# Mutations in a minibinder against ribosomal protein bL12

The target is the large ribosomal subunit protein bL12 of Vesicomyosocius okutanii subsp. Calyptogena okutanii: MAKLTNEDILNAIADMSVIDVVELVSAMEEKFGVSATAVTPVAVVADVDNTVVEKDEFDIMLTSFGEKKVAVIKAVRSITGLGLKESKDMVESAPVVIKESASKIEAEDIERQLKEVGASVELK

The starting binder has 82 residues: SFRAEAVDLALLGIALALIDLAELLLSKKDAKEVYKFISREYEKSSNFVFNNPKKVEDDSVVEKLISRMTGRILSKIKEKLQ

Co-folded model of the target and the binder:
Amino acid sequence: MAKLTNEDILNAIADMSVIDVVELVSAMEEKFGVSATAVTPVAVVADVDNTVVEKDEFDIMLTSFGEKKVAVIKAVRSITGLGLKESKDMVESAPVVIKESASKIEAEDIERQLKEVGASVELK
Amino acid sequence: SFRAEAVDLALLGIALALIDLAELLLSKKDAKEVYKFISREYEKSSNFVFNNPKKVEDDSVVEKLISRMTGRILSKIKEKLQ
Repeated sequence: MAKLTNEDILNAIADMSVIDVVELVSAMEEKFGVSATAVTPVAVVADVDNTVVEKDEFDIMLTSFGEKKVAVIKAVRSITGLGLKESKDMVESAPVVIKESASKIEAEDIERQLKEVGASVELK
Repeated sequence: SFRAEAVDLALLGIALALIDLAELLLSKKDAKEVYKFISREYEKSSNFVFNNPKKVEDDSVVEKLISRMTGRILSKIKEKLQ
């Protein structure tokens, strides 16, 4: 009887082509229940009408991607929802506005994420 | 050149997919460490592409480059799973 160990799985993954790896990641997201977005229902329950009473709309400008371009591209892609090419082009075009009219809380969170990965960011 | 930019995008796409794989398979701590490794391996491969644009016109060179980067990253992920 063949036992399927973690090592057997890793060896199979190591032999996979580039395309196979991409497909595996997609399948794993699907298998683990839609990317673990179970946290989203909590946000719906907290459906609070957070109207911005004051002018707290900020444009988030990526001024430089710094030394860790890949990390910045990943963060921008997550923040903007853009495709890989668009995210890469945006990051490489710095200084560039990556998001317009963000709330203060959202803008500060995005600024924090980007500064953590080494990017230079301004809120305007 | 066209070809160098296309190969660079392919390398980046693979790197990002492997980052996602690492985040699915590994603890937060290990995934963060592997993320740094993947970023470094991508940058090395990207630099090779732009420093050697004529070499990357050869499909076998590109295939070997992709296989090498992918293999190094998967080997690192395997190490963290043990």

Binder helix 1 runs past target V18, V25 and M28 and a patch formed by V70, I73 and L84, with K74, K85 and K88 alongside. Helix 2 meets target V70 and A71, and helix 3 rests on target L10, I13 and V18.

All structures and binding changes described here are computed, and none is confirmed by measurement. Each trial mutates the best design so far, called the baseline.

## Nonpolar contacts of helices 1 and 2

Trial 1 assesses L24I, whose predicted binding is on par with the baseline's. Binder L24 in helix 1 packs against target M28, whereas isoleucine only grazes it. That contact appears to contribute little, and leucine stays.

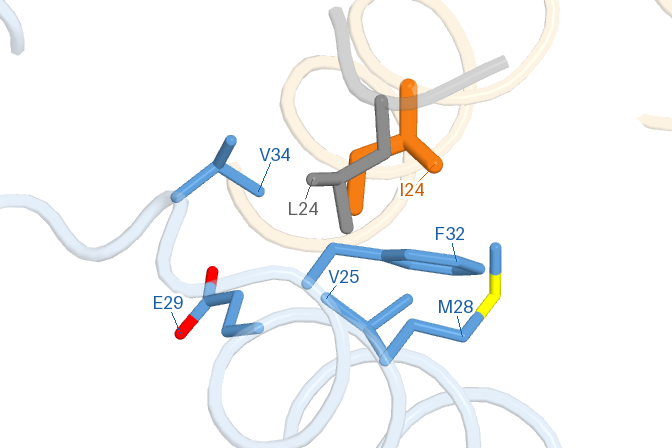
L24I near target V25, M28 and E29, with the old side chain in gray, the new one in orange and target residues in blue. These views use one predicted model apiece and draw its polar contacts as dashes; the description keeps to bonds found in a majority of the models.

In trial 2, L18Y+Y42F seemingly lowers the predicted affinity. Binder L18 in helix 1 makes slight contact with target V21, and Y42 in helix 2 packs on target V70. The variant has no reliable pose and is dropped. Either the added bulk at 18 or the missing hydroxyl at 42 could be responsible.

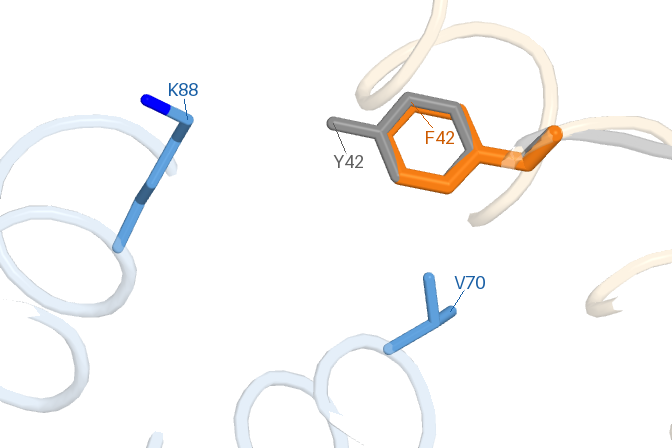
Y42F near target V70 and K88, overlaid on the baseline pose.

## Helix 2 and the target loop at K68

Trial 3 considers Y35E, which greatly improves predicted binding. The binder's tyrosine lies against target A71 and hydrogen-bonds to its backbone, while glutamate forms a salt bridge with target K68. The pose shifts: binder A15, L16 and I19 settle onto target V70, and binder L21 and L24 leave target V25 and M28. The charge pair and the reseating of helix 1 probably both contribute. Y35E enters the baseline.

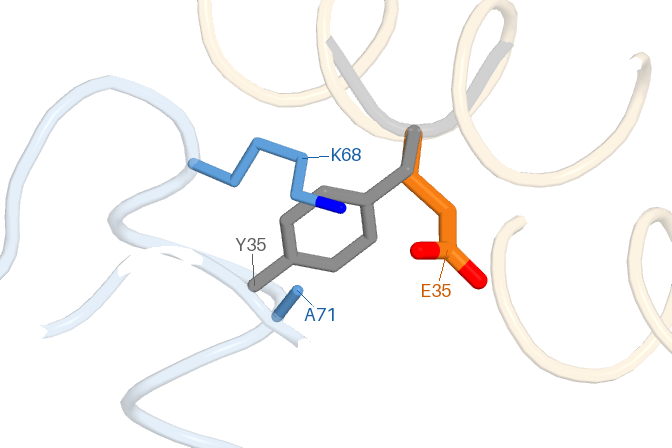
Y35E with target K68 and A71.

With S39D, in trial 4, the binder is predicted to hold the target about as tightly as before. Aspartate keeps serine's hydrogen bonds to the backbone of target K69 and V70 and its contact with K68, but no longer packs on V70. As the pose shifts, binder I19 reaches target K74, A15 leaves target V70, and K36 loses its salt bridge to target E67. The preserved backbone bonds may explain the tolerance. Serine is retained.

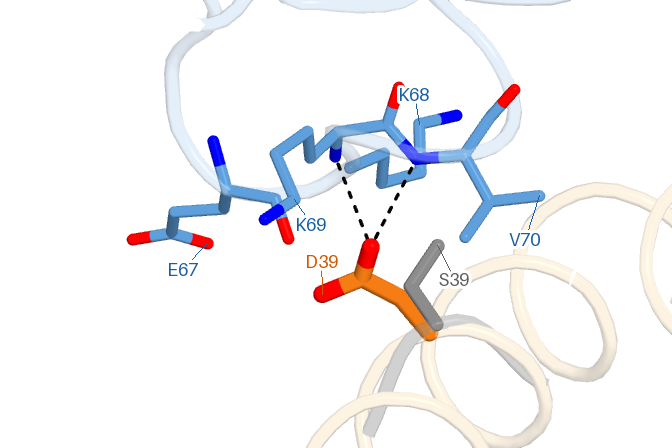
S39D beside target E67, K68, K69 and V70.

For E35L+S39D, trial 5, the prediction is a large setback. No dependable pose emerges, and the pair is discarded. Since S39D alone is neutral, suspicion falls on E35L: leucine cannot replace the salt bridge to target K68.

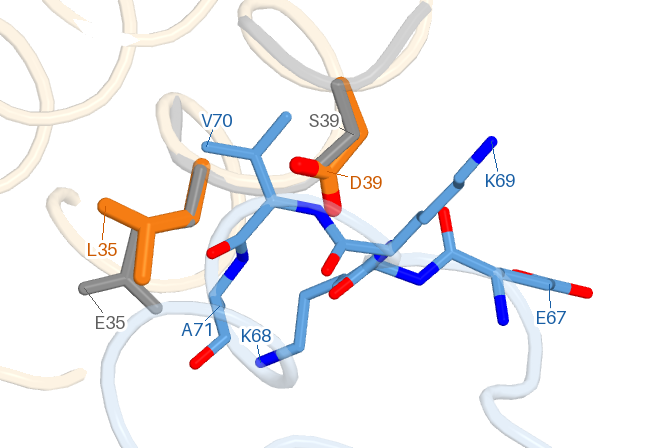
E35L+S39D near target K68, K69 and V70, overlaid on the baseline pose.

## Helix 1 along target V70, K85 and K88

Next to the baseline, the L9N variant of trial 6 is predicted to bind worse. Binder L9 packs against target K85, whose long side chain offers a nonpolar surface. Asparagine instead hydrogen-bonds to target K74 in a different pose, suggesting that leucine helps hold the helix in place. Leucine stays.

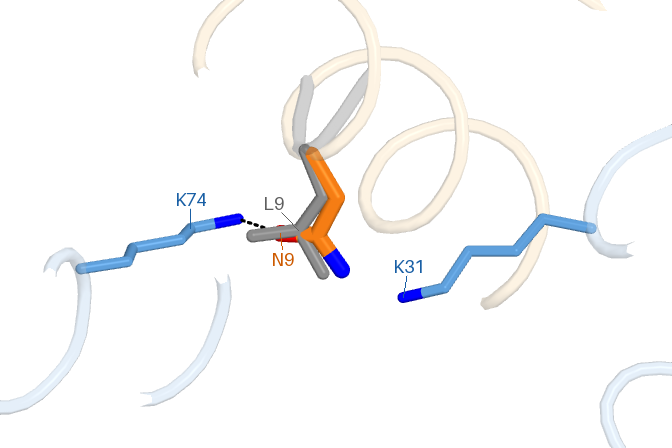
L9N with target K31 and K74.

Trial 7 examines E5Y, and its computed binding is far weaker than the baseline's. Binder E5 trades a salt bridge with target K85 for a tyrosine hydrogen bond to target D89. In the shifted pose, binder L9 gains target L84, but L16 loses it, and A15 and I19 leave target V70. Binder D8 also approaches the like-charged target E92. The ring seems to displace the helix, and it is not kept.

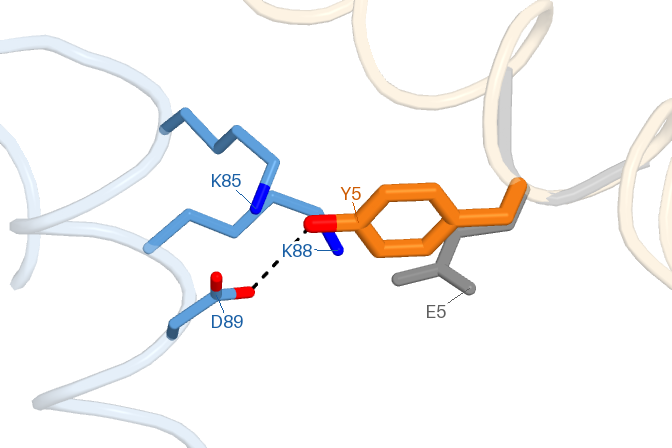
E5Y with target K85, K88 and D89.

L9D, in trial 8, appears to have a much lower predicted affinity. The packing on target K85 gives way to a salt bridge with target K74, again in a different pose. Both polar replacements thus find a new partner without apparently making up for leucine, which remains.

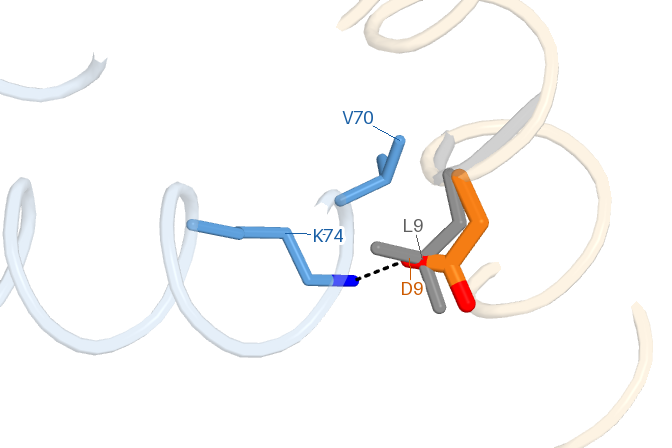
L9D with target V70 and K74.

Trial 9 takes L12I, which sharply worsens predicted binding. Binder L12 nestles among target V70, I73, L84 and K88, and the variant cannot be placed with confidence. Isoleucine has the same size but branches closer to the backbone, so this site probably selects for shape as well as hydrophobicity. L12 is kept.

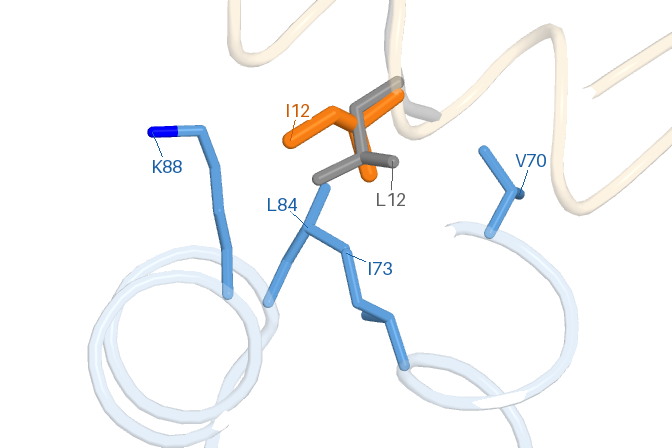
L12I among target V70, I73, L84 and K88, overlaid on the baseline pose.

With D8W+I19W, trial 10, the binder is expected to attach far more loosely. Binder D8 pairs with target K88, and I19 packs on target V70 and A71. The variant yields no reliable pose and is set aside. Lost charge and crowding by tryptophan are both plausible causes, and this trial cannot separate them.

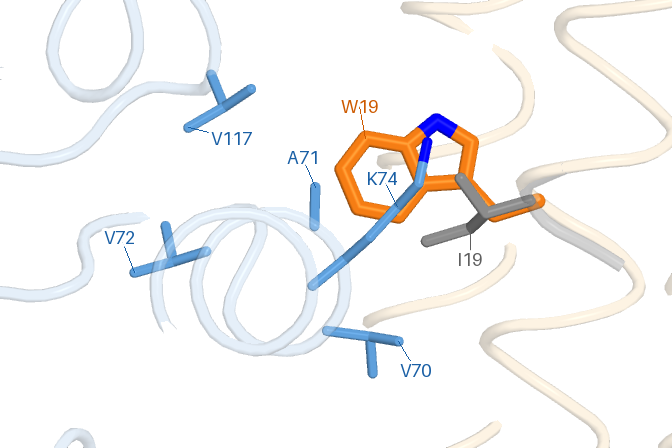
I19W near target V70, A71 and K74, overlaid on the baseline pose.

## Charged positions of helix 2

For K28N+E43D, trial 11, the prediction is an improvement. Binder K28 has a salt bridge with target E116, whereas asparagine makes no persistent contact. At 43, the shorter aspartate preserves the salt bridge to target K69. Binder Y42 gains packing on target K69, and S39 loses its packing on target V70. A closer fit around K69 may help, but neither mutation can be credited alone. Both enter the baseline.

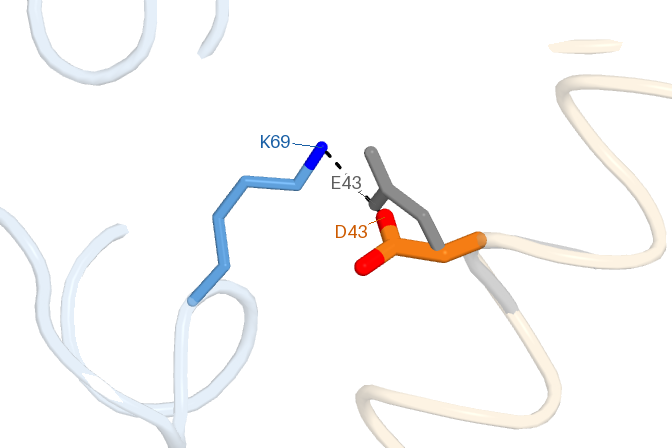
E43D with target K69.

Relative to this baseline, D43P in trial 12 is predicted to bind far worse, with no credible pose. Proline removes the charge that pairs with target K69. It also lacks the backbone amide hydrogen used in helical hydrogen bonding, so it may distort helix 2. Aspartate stays.

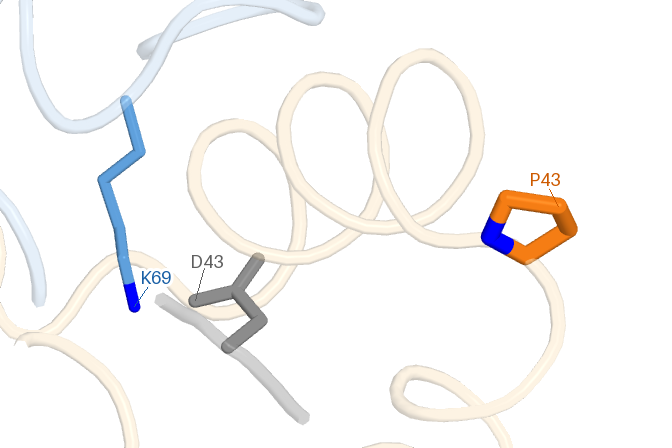
D43P near target K69, overlaid on the baseline pose.

## Helix 1 and target K74, K85 and K88

Trial 13 assesses L12Y+D20L, whose modelled binding is much weaker than the baseline's. Tyrosine puts a large ring where binder L12 fits among target V70, I73, L84 and K88, while leucine at 20 removes a salt bridge to target K74. No pose is well supported, and either change could be the cause. Neither is kept.

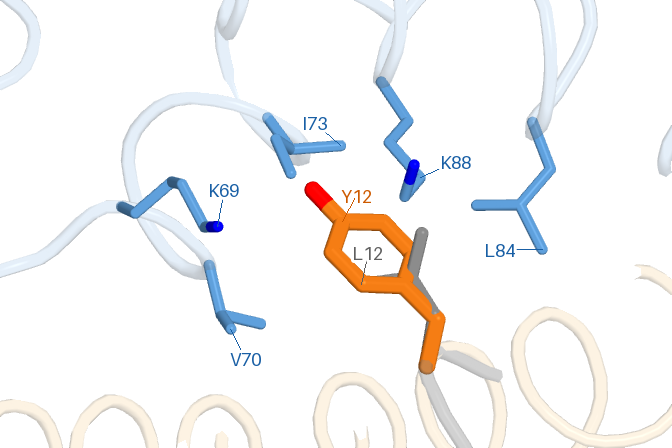
L12Y near target V70, I73, L84 and K88, overlaid on the baseline pose.

In trial 14, E5D seemingly leaves the predicted affinity unchanged. The shorter acid loses the salt bridge to target K85 and has no lasting partner, while binder L9 gains contact with target L84. The bridge therefore looks dispensable, and the earlier cost of E5Y more likely reflects the ring and the accompanying shift. Glutamate remains.

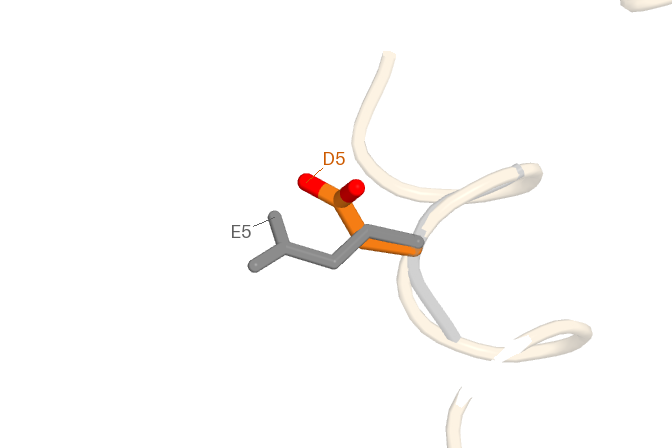
Close-up of E5D.

Trial 15 considers D20S, which worsens predicted binding. Binder D20 pairs with target K74, whereas serine only brushes target K88 in a different pose. The charge pair probably helps to position helix 1, and aspartate is retained.

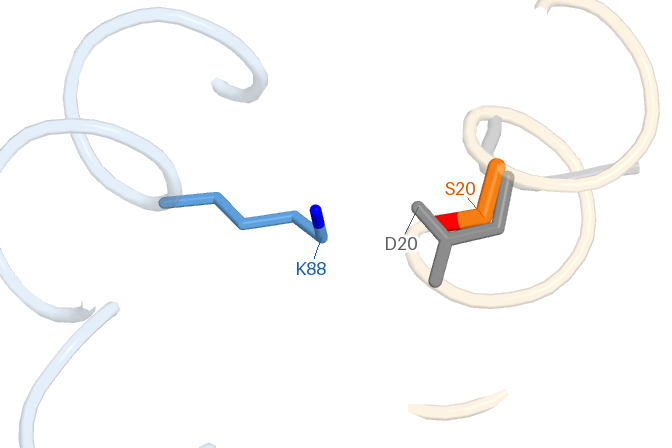
D20S with target K88.

With L16I, trial 16, the binder is predicted to hold the target more tightly. Binder L16 touches target V70, K74 and L84, while isoleucine packs on K74 alone. The contacts do not explain the gain, although the altered branching may fit better beside the lysine. L16I enters the baseline.

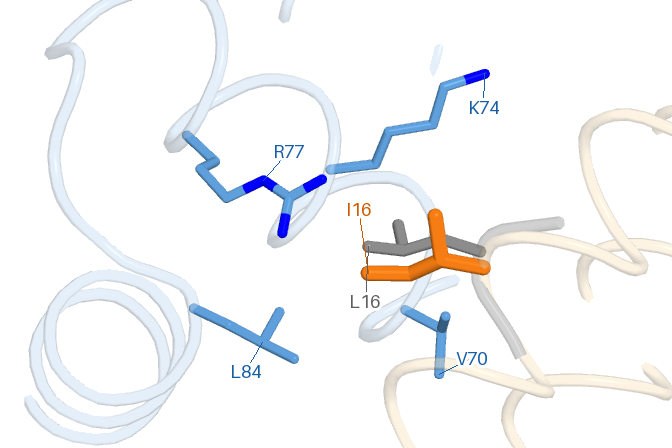
L16I with target V70, K74 and L84.

For D8S, trial 17, the prediction is a setback. The salt bridge from binder D8 to target K88 dwindles to a glancing contact, and the pose shifts. Short and uncharged, serine apparently cannot anchor this part of the helix, so aspartate stays.

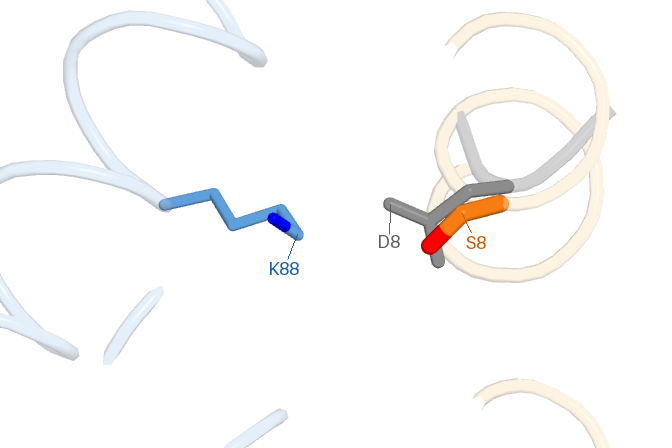
D8S with target K88.

Next to the baseline, the I16T variant of trial 18 is predicted to bind far worse. Binder I16 packs on target K74, but threonine lies against target K88 in a different pose. Threonine branches like isoleucine yet is smaller and polar, which suggests that this position needs the nonpolar bulk that leucine and isoleucine share. Isoleucine is kept.

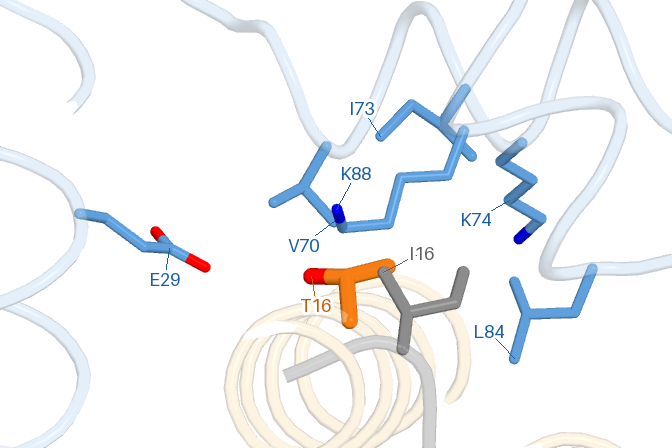
I16T with target V70, K74, L84 and K88.

## The complete interface

The best design carries L16I+K28N+Y35E+E43D. It has a confidently modelled interface and is predicted to bind far better than the start.

Its sequence is: SFRAEAVDLALLGIAIALIDLAELLLSNKDAKEVEKFISREYDKSSNFVFNNPKKVEDDSVVEKLISRMTGRILSKIKEKLQ

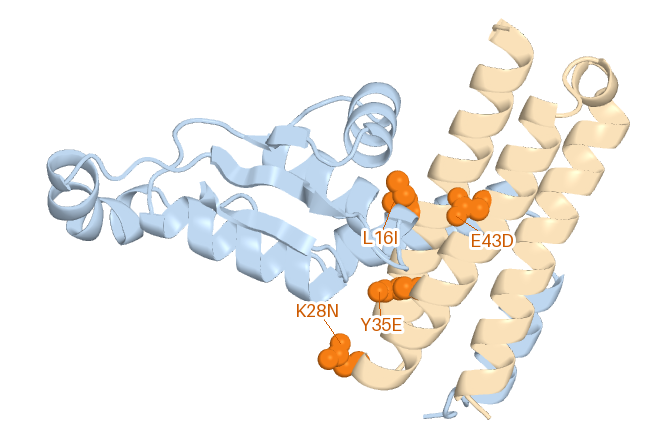
The final complex, with the target in pale blue, the binder in pale orange and side chains that differ from the start as orange spheres.

The predictions favor a nonpolar center bordered by acids that meet the target's lysines. On binder helix 1, position 12 prefers leucine against target V70, I73, L84 and K88. Position 9 prefers leucine against target K85, and position 16 does best with isoleucine against target K74. Binder A15 and I19 cover target V70, while the helix 3 contacts with target L10, I13 and V18 persist but are untested.

The favored charge pairs join binder E35 to target K68, D8 to K88 and D20 to K74. Binder D43 pairs with target K69, although its benefit is seen only together with K28N. Serine or aspartate at binder position 39 can hydrogen-bond to the target backbone at K69 and V70. Conservative changes at binder positions 5 and 24 make little difference.

The predictions argue against polar residues at binder positions 9 and 16, isoleucine at 12, tyrosine at 5, proline at 43, and removing the acids at 8, 20 or 35. Every trial that introduces a large ring in helix 1 fares worse, though most involve a second mutation. A new hydrogen bond or salt bridge is not enough by itself, especially when it comes at the expense of helix 1's packing around target V70.